Designing a minibinder for the molybdopterin synthase catalytic subunit

Target sequence: MSIHVDVTDAVLDPVTALDHCSAPGHGAADLFIGRVRDINLGRQVLAVSYDLHAVLCRNVFSEICAEARQQWGEGIHLWLAHRHGRLEVGEASVIAAASSRHRDESFKACRYLVEQMKHRAPIWKQEHYFDGDSEWVKGHALCGGSGDR

Starting binder: SNFSPLLYVLKRFDKANDPVKKELLKQLKKNVSDEELDEFVKSVSEEDKEKAKKLVEQVRKIQ

The two are predicted to dock like this:
């Protein structure tokens, strides 16, 4: 299958994504890895917990991938996975990958997967700071709750 | 009946921004039948009845 979407409590493996995003005729592949950072809003972060509904989230990911395939070619390969549960600093929360005949489609499709996931996916997060937990908030935002970047 | 997606959304809908709200309503409309929507409203606690009715109404209205 050219499209693979997943949500999982398992560690995300970028090698698996790149293996999926390959074909004899594909001269380009691109990978995005989103990782938990050690700081948020000036506070030291120990971990982040992600909450999602597996069926709803997979359906949204599938639609995003179908849209990217429609825009940049039915022959592209796409991979989009998000981890849920508690993640330590440095662990990957999301992996997006794309491969295509030439590099322009791969760059654009991979970017689209990431941006649309951040914009549309029903994922919530809770920061586990050194000095206490945050409330549950939307897991990904393009710009603190209003359009930016 | 599987109310898992409806219960999940009921608890979180008000916290979502507009793009996520639209996506949730579309996903519910595509994957939950009218019968299941009616059964869902009957199944929730009295405390949640009005919120559930409003959610179901929005699901039915979405394109």
């Amino acid at each position: 299958m050219s499209i693979h979407v997943d949500v999982t409590d398992a560690v995300l493996d970028p090698v698996t994504a790149l293996d999926h995003c390959s074909a004899p005729g594909h001269g380009a592949a691109d990978l995005f890895i989103g990782r938990v950072r050690d700081i948020n809003l000036g506070r030291q972060v120990l971990a982040v917990s992600y909450d999602l509904h597996a069926v709803l989230c997979r359906n949204v990911f599938s639609e995003i991938c179908a849209e990217a395939r429609q825009q940049w070619g039915e022959g592209i390969h796409l991979w989009l996975a998000h981890r849920h549960g508690r993640l330590e600093v440095g662990e990957a929360s999301v992996i997006a990958a794309a491969s295509s005949r030439h590099r322009d489609e791969s760059f654009k499709a991979c970017r689209y997967l990431v941006e649309q996931m951040k914009h549309r996916a029903p994922i919530w997060k809770q920061e586990h700071y050194f000095d206490g937990d945050s409330e549950w908030v939307k897991g990904h935002a393009l710009c603190g709750g209003s359009g930016d970047r | 009946s599987n109310f898992s997606p409806l219960l999940y959304v009921l608890k979180r809908f008000d916290k979502a921004n507009d793009p996520v709200k639209k996506e949730l309503l579309k996903q519910l409309k595509k994957n939950v039948s009218d019968e299941e929507l009616d059964e869902f409203v009957k199944s929730v606690s009295e405390e949640d009845k009005e919120k559930a009715k409003k959610l179901v109404e929005q699901v039915r209205k979405i394109q």

The structures and binding effects described here are a prediction model's estimates, and none has been measured.

1. The verdict on binder replacements R12F and Q27E is that predicted binding worsens greatly from the start. In helix 1, F12 still lies against target W124 but cannot form arginine's salt bridge with target D51. In helix 2, E27 hydrogen-bonds to target N59, but puts a negative charge beside target E63, glutamine's former hydrogen-bond partner. Both changes plausibly cost binding, and the starting design remains the current lead.

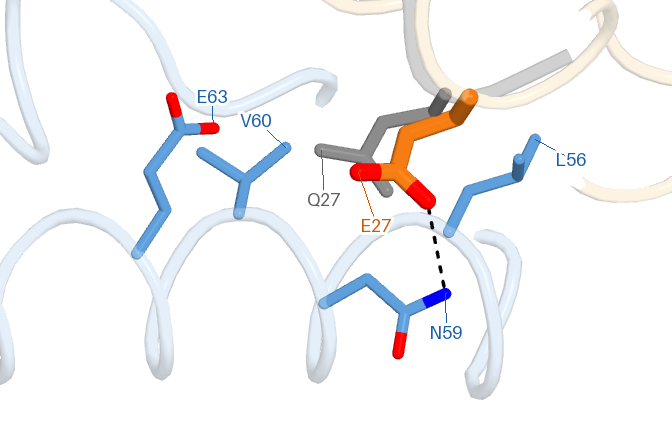
Q27E near target L56, N59, V60 and E63, with the old side chain gray, the new one orange and target residues blue. In every panel, a dashed line is a polar contact in that particular model; the description keeps to bonds found in a majority of the models.

2. For the P19A and E57A mutant, predicted binding persists about unchanged. Alanine rests against target H119 as proline did, and binder position 57, in helix 4, has no lasting contact in either form. Neither original side chain seems essential, but the mutant is not adopted.

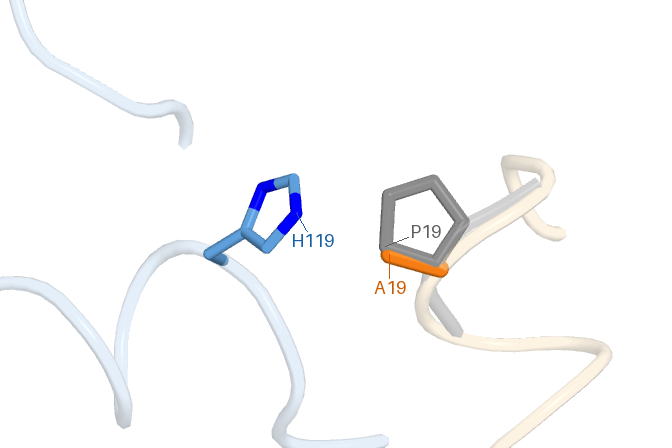
P19A beside target H119.

3. With E23Q and L24E, the binder is expected to hold the target far more loosely, and the model cannot place it reliably. In the current lead, E23 forms a salt bridge with target R120 and L24 sits against target P122. A charge at that nonpolar contact may be costly, though the two replacements cannot be judged separately. Both are dropped.

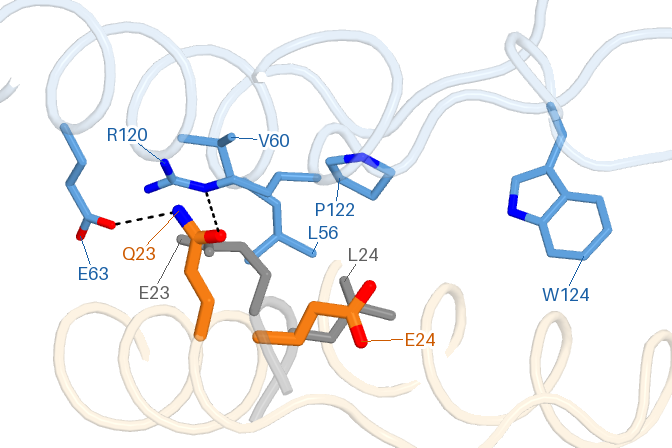
E23Q and L24E with target L56, V60, E63, R120, P122 and W124.

4. Should K15L and E23Y be adopted, the target is predicted to be held much more weakly. L15 settles against target W124 and W136, which lysine only grazed. Y23 gives up the salt bridge to target R120, reaches target P122 and hydrogen-bonds to the backbone of target L56 and V60. Binder Q27 meanwhile loses its packing against target N59 and V60, so the bulky ring may be disturbing its neighbor. The current lead stays.

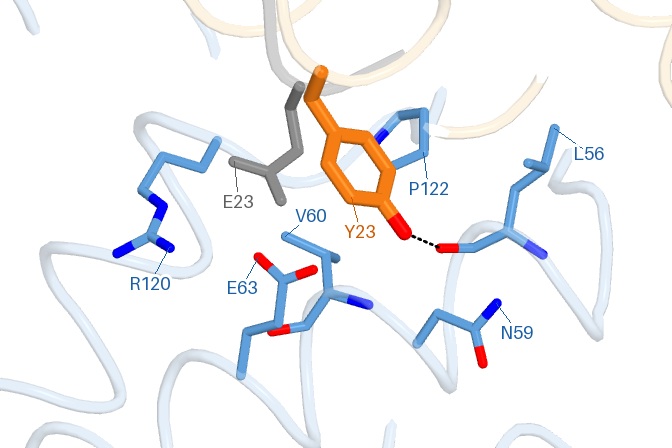
E23Y among target L56, N59, V60, E63, R120 and P122.

5. Prediction places the Y8F and N31I mutant above the current lead. Without the hydroxyl, F8 loses contact with target D51, including a hydrogen bond, but its ring stays against target L52, H53 and W124. I31 brushes target V55, L56 and N59, where asparagine brushed only N59. Greater hydrophobicity may suit either site, though neither replacement can take sole credit. This mutant becomes the current lead.

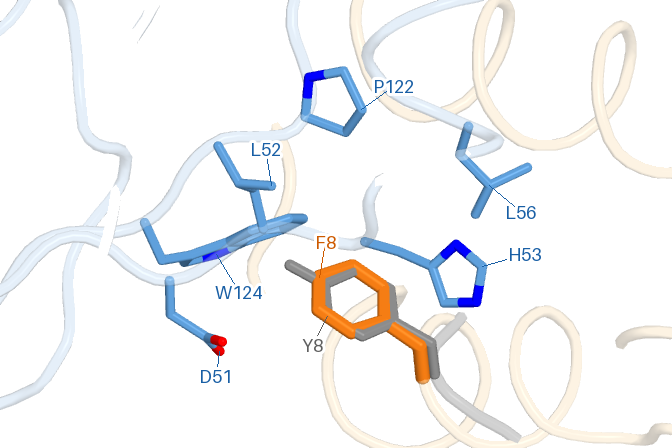
Y8F with target D51, L52, H53, L56, P122 and W124.

6. The verdict on K15E and E23V is that predicted binding improves. Where K15 has no lasting contact in the current lead, E15 lies against target W124 and hydrogen-bonds to it. V23 only grazes target V60 and R120, giving up the salt bridge with R120 but removing a negative charge near target E63. Elsewhere, binder K11 gains a salt bridge with target D51 and binder R12 reaches target W136, while P19 and V20 of the binder lose some packing. Better anchoring of helix 1 and reduced repulsion could both contribute. Both replacements join Y8F and N31I in the current lead.

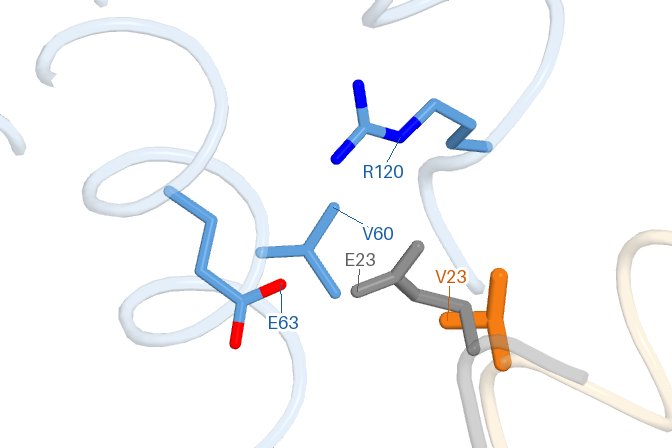
E23V near target V60, E63 and R120.

7. For the F8L and A16V mutant, predicted binding deteriorates sharply. L8 keeps the ring's contacts with target L52, H53 and W124 but not the one with target D51. In the loop after helix 1, V16 adds target K138 to alanine's contact with W124. Although new backbone hydrogen bonds appear, binder K11 loses its salt bridge and binder E15 its hydrogen bond to W124. Leucine may fill its site less well, or valine may crowd the loop. Neither is kept.

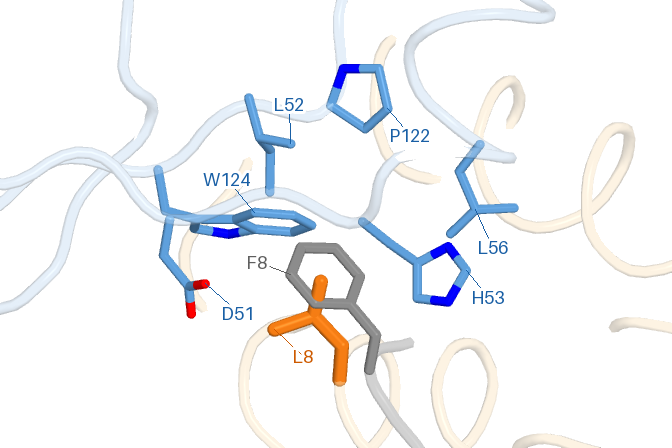
F8L with target D51, L52, H53, L56, P122 and W124.

8. With A16G and L24M, the binder is expected to bind more loosely than the current lead. M24 retains leucine's contact with target P122 and extends to target W124, but G16 loses alanine's contact with that tryptophan. The missing methyl group and a more flexible loop may outweigh methionine's reach. The current lead is unchanged.

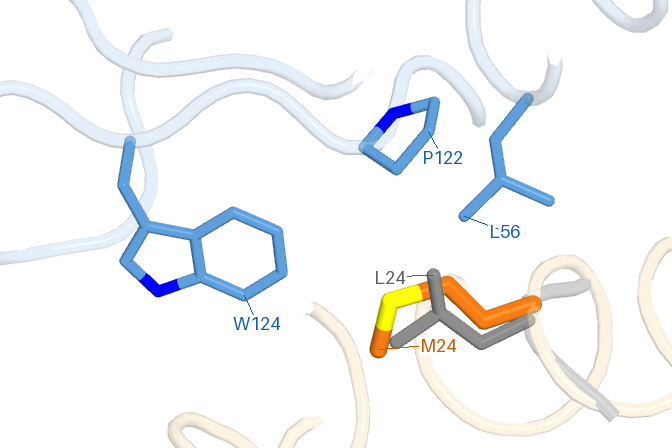
L24M beside target L56, P122 and W124.

9. Should R12E and Q27E be adopted, the modelled hold on the target becomes far weaker. E12 hydrogen-bonds to target W124, but turns the salt bridge with target D51 into a meeting of like charges and no longer touches target W136. E27 loses glutamine's hydrogen bonds to target N59 and E63 and brings its own charge near E63. As in mutant 1, the target's acidic residues appear to need complementary partners. The mutant is discarded.

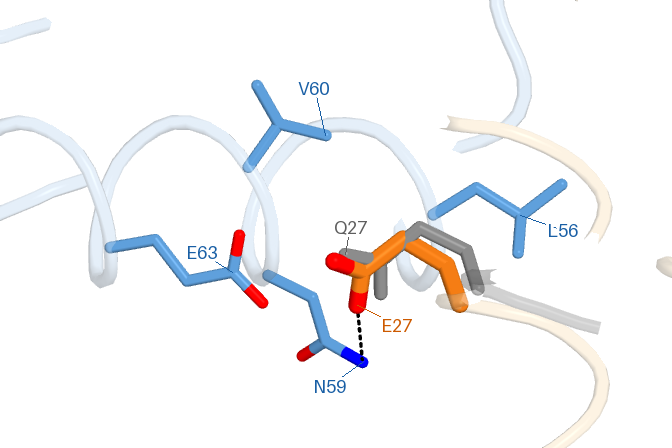
Q27E with target L56, N59, V60 and E63.

10. Prediction puts V20I and L28D far below the current lead, with no dependable bound arrangement. Before replacement, V20 lies against target K138 and L28 lightly touches target L56. Aspartate favors a helix less than leucine does and suits a nonpolar neighbor poorly, so it may unsettle helix 2, although the extra bulk of I20 could also matter. Neither is carried forward.

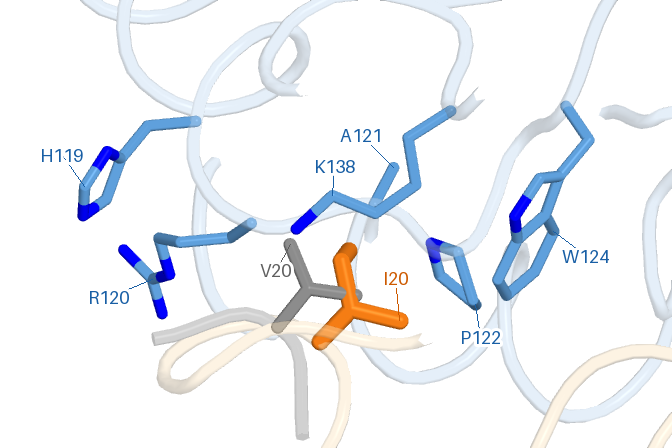
V20I near target H119, R120, A121, P122, W124 and K138.

11. The verdict on P5A and D18P is that predicted binding worsens. A5 preserves proline's packing against target H53 and L56 and adds a backbone hydrogen bond to H53. Binder position 18 has no lasting contact either way. Yet binder K11, R12 and A16 lose contacts with target D51, W136 and W124, respectively. Moving a rigid proline may shift helix 1, but the local contacts do not explain the result. The current lead stands.

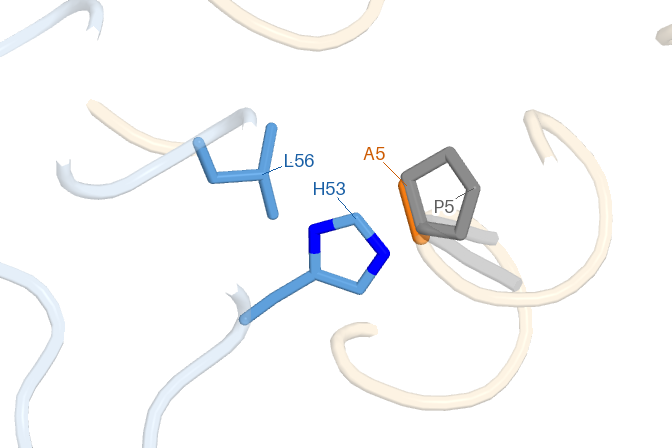
P5A beside target H53 and L56.

12. For the P5N and F8V mutant, predicted binding deteriorates greatly, and its position on the target is uncertain. The replacements remove proline from target H53 and L56 and the aromatic ring from target D51, L52, H53 and W124. Polar asparagine and short valine probably cannot cover the same surface, and both are rejected.

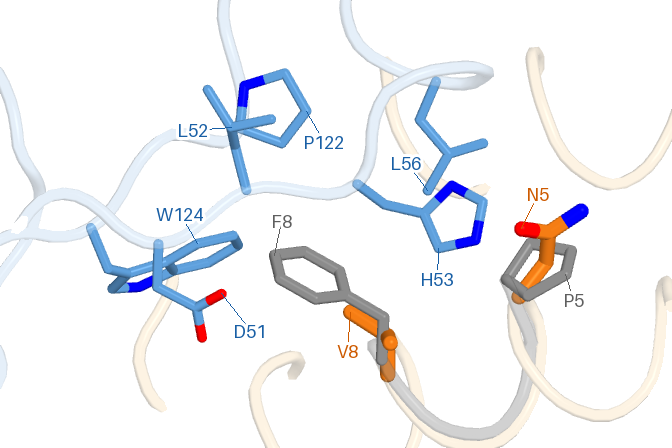
F8V and P5N with target D51, L52, H53, L56, P122 and W124.

13. With F8K and K30N, the binder is expected to bind far more loosely, again without a reliable placement. Lysine puts a flexible, charged chain where the ring meets target L52, H53 and W124, while asparagine cannot maintain K30's salt bridge with target E63. Either loss could be responsible, and the current lead is retained.

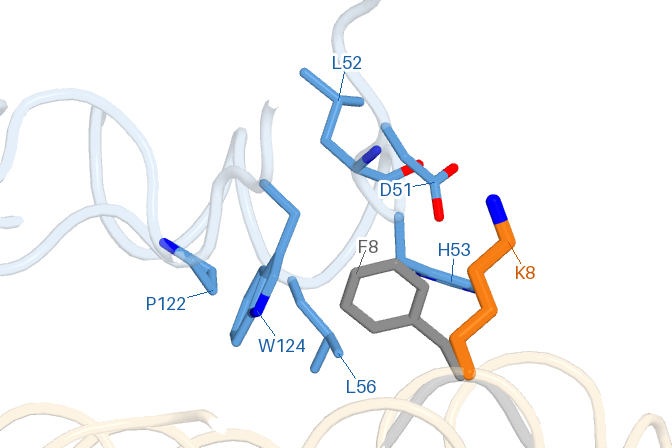
F8K, laid onto the earlier design's pose, with target D51, L52, H53, L56, P122 and W124.

14. Should E15M and A16V be adopted, the target is predicted to be held much more weakly. M15 lies against target W136 and abandons glutamate's packing and hydrogen bond with target W124, while V16 touches W124 as alanine does. Binder F8 and K11 also lose target D51, and binder R12 loses W136. Added nonpolar bulk seems a poor substitute for the hydrogen bond, and the mutant is set aside.

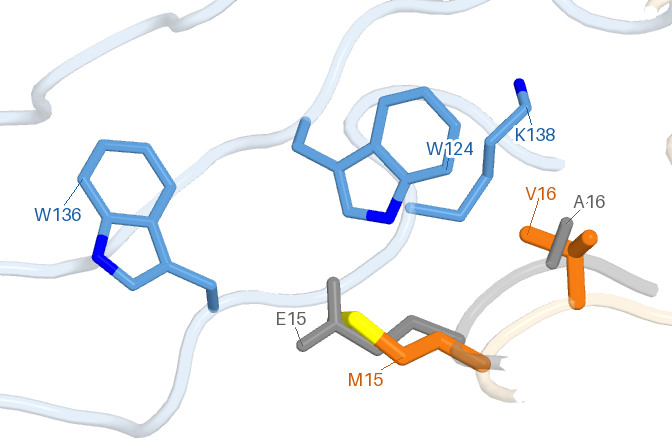
E15M and A16V near target W124, W136 and K138.

15. Prediction places E15L and A16I far below the current lead. L15 only skims target W124, with no hydrogen bond, and I16 takes over alanine's contact there. Helix 2 gains some packing, but binder F8, K11 and R12 suffer the same losses as in mutant 14. This suggests that the junction of helix 1 and the loop accommodates larger hydrophobic residues poorly. Neither replacement is kept.

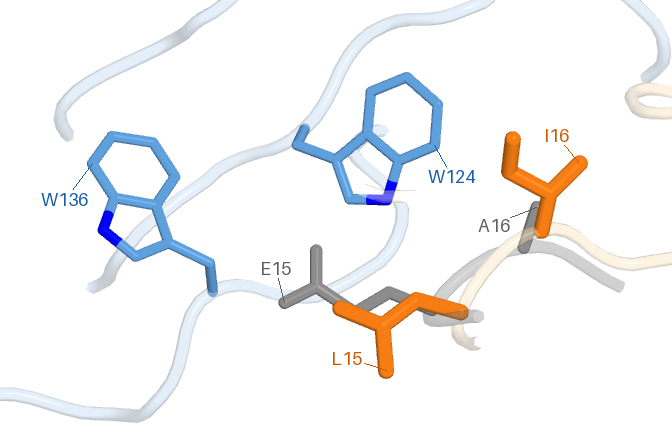
E15L and A16I beside target W124 and W136.

16. The verdict on P5A and Q27N is that predicted binding worsens. A5 again keeps its packing and adds a backbone hydrogen bond to target H53. N27 still hydrogen-bonds to target N59 but loses target E63 and V60, probably because it is shorter than glutamine. P5A may share the blame, since it also appears in mutant 11. The current lead stays.

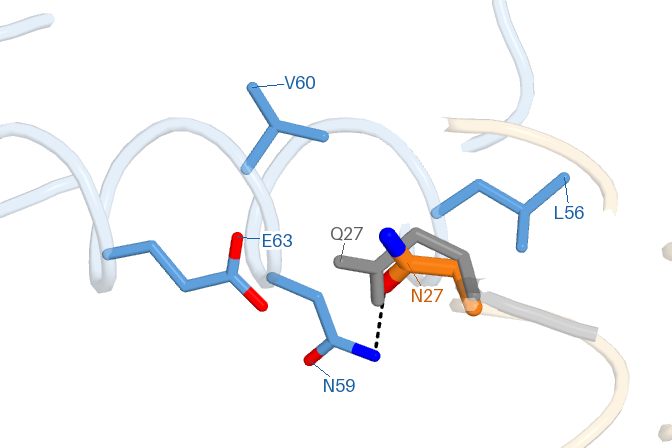
Q27N with target L56, N59, V60 and E63.

The best design overall is mutant 6, carrying Y8F, K15E, E23V and N31I. It is predicted to bind far better than the start, and its interface is modelled with confidence.

Final binder: SNFSPLLFVLKRFDEANDPVKKVLLKQLKKIVSDEELDEFVKSVSEEDKEKAKKLVEQVRKIQ

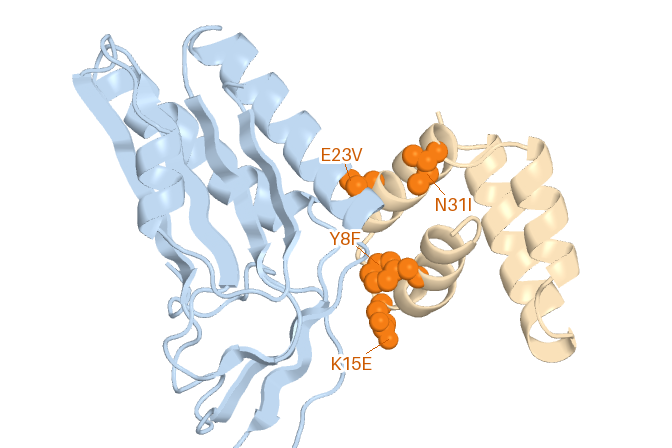
The final complex, with the target pale blue, the binder pale orange and side chains that differ from the start as orange spheres.

Because the replacements come in pairs, preferences at single positions remain inferences. In binder helix 1, the predictions favor phenylalanine at 8 against target L52, H53 and W124, and positive residues at 11 and 12 facing target D51. They favor a hydrogen-bond acceptor such as glutamate at 15 and a small alanine at 16, both against target W124. Binder S4 and P5 complete this patch at target H53 and L56.

In binder helix 2, the predictions favor nonpolar V20 and L24 against target K138 and P122, and a compact, uncharged residue at 23. Glutamine at 27 is long enough to bridge target N59 and E63, and lysine at 30 pairs with E63, while isoleucine at 31 is at least tolerated. They disfavor acidic side chains facing target D51 or E63, charges at the nonpolar binder positions 24 and 28, loss of the ring at 8, and larger hydrophobic residues at 15 and 16.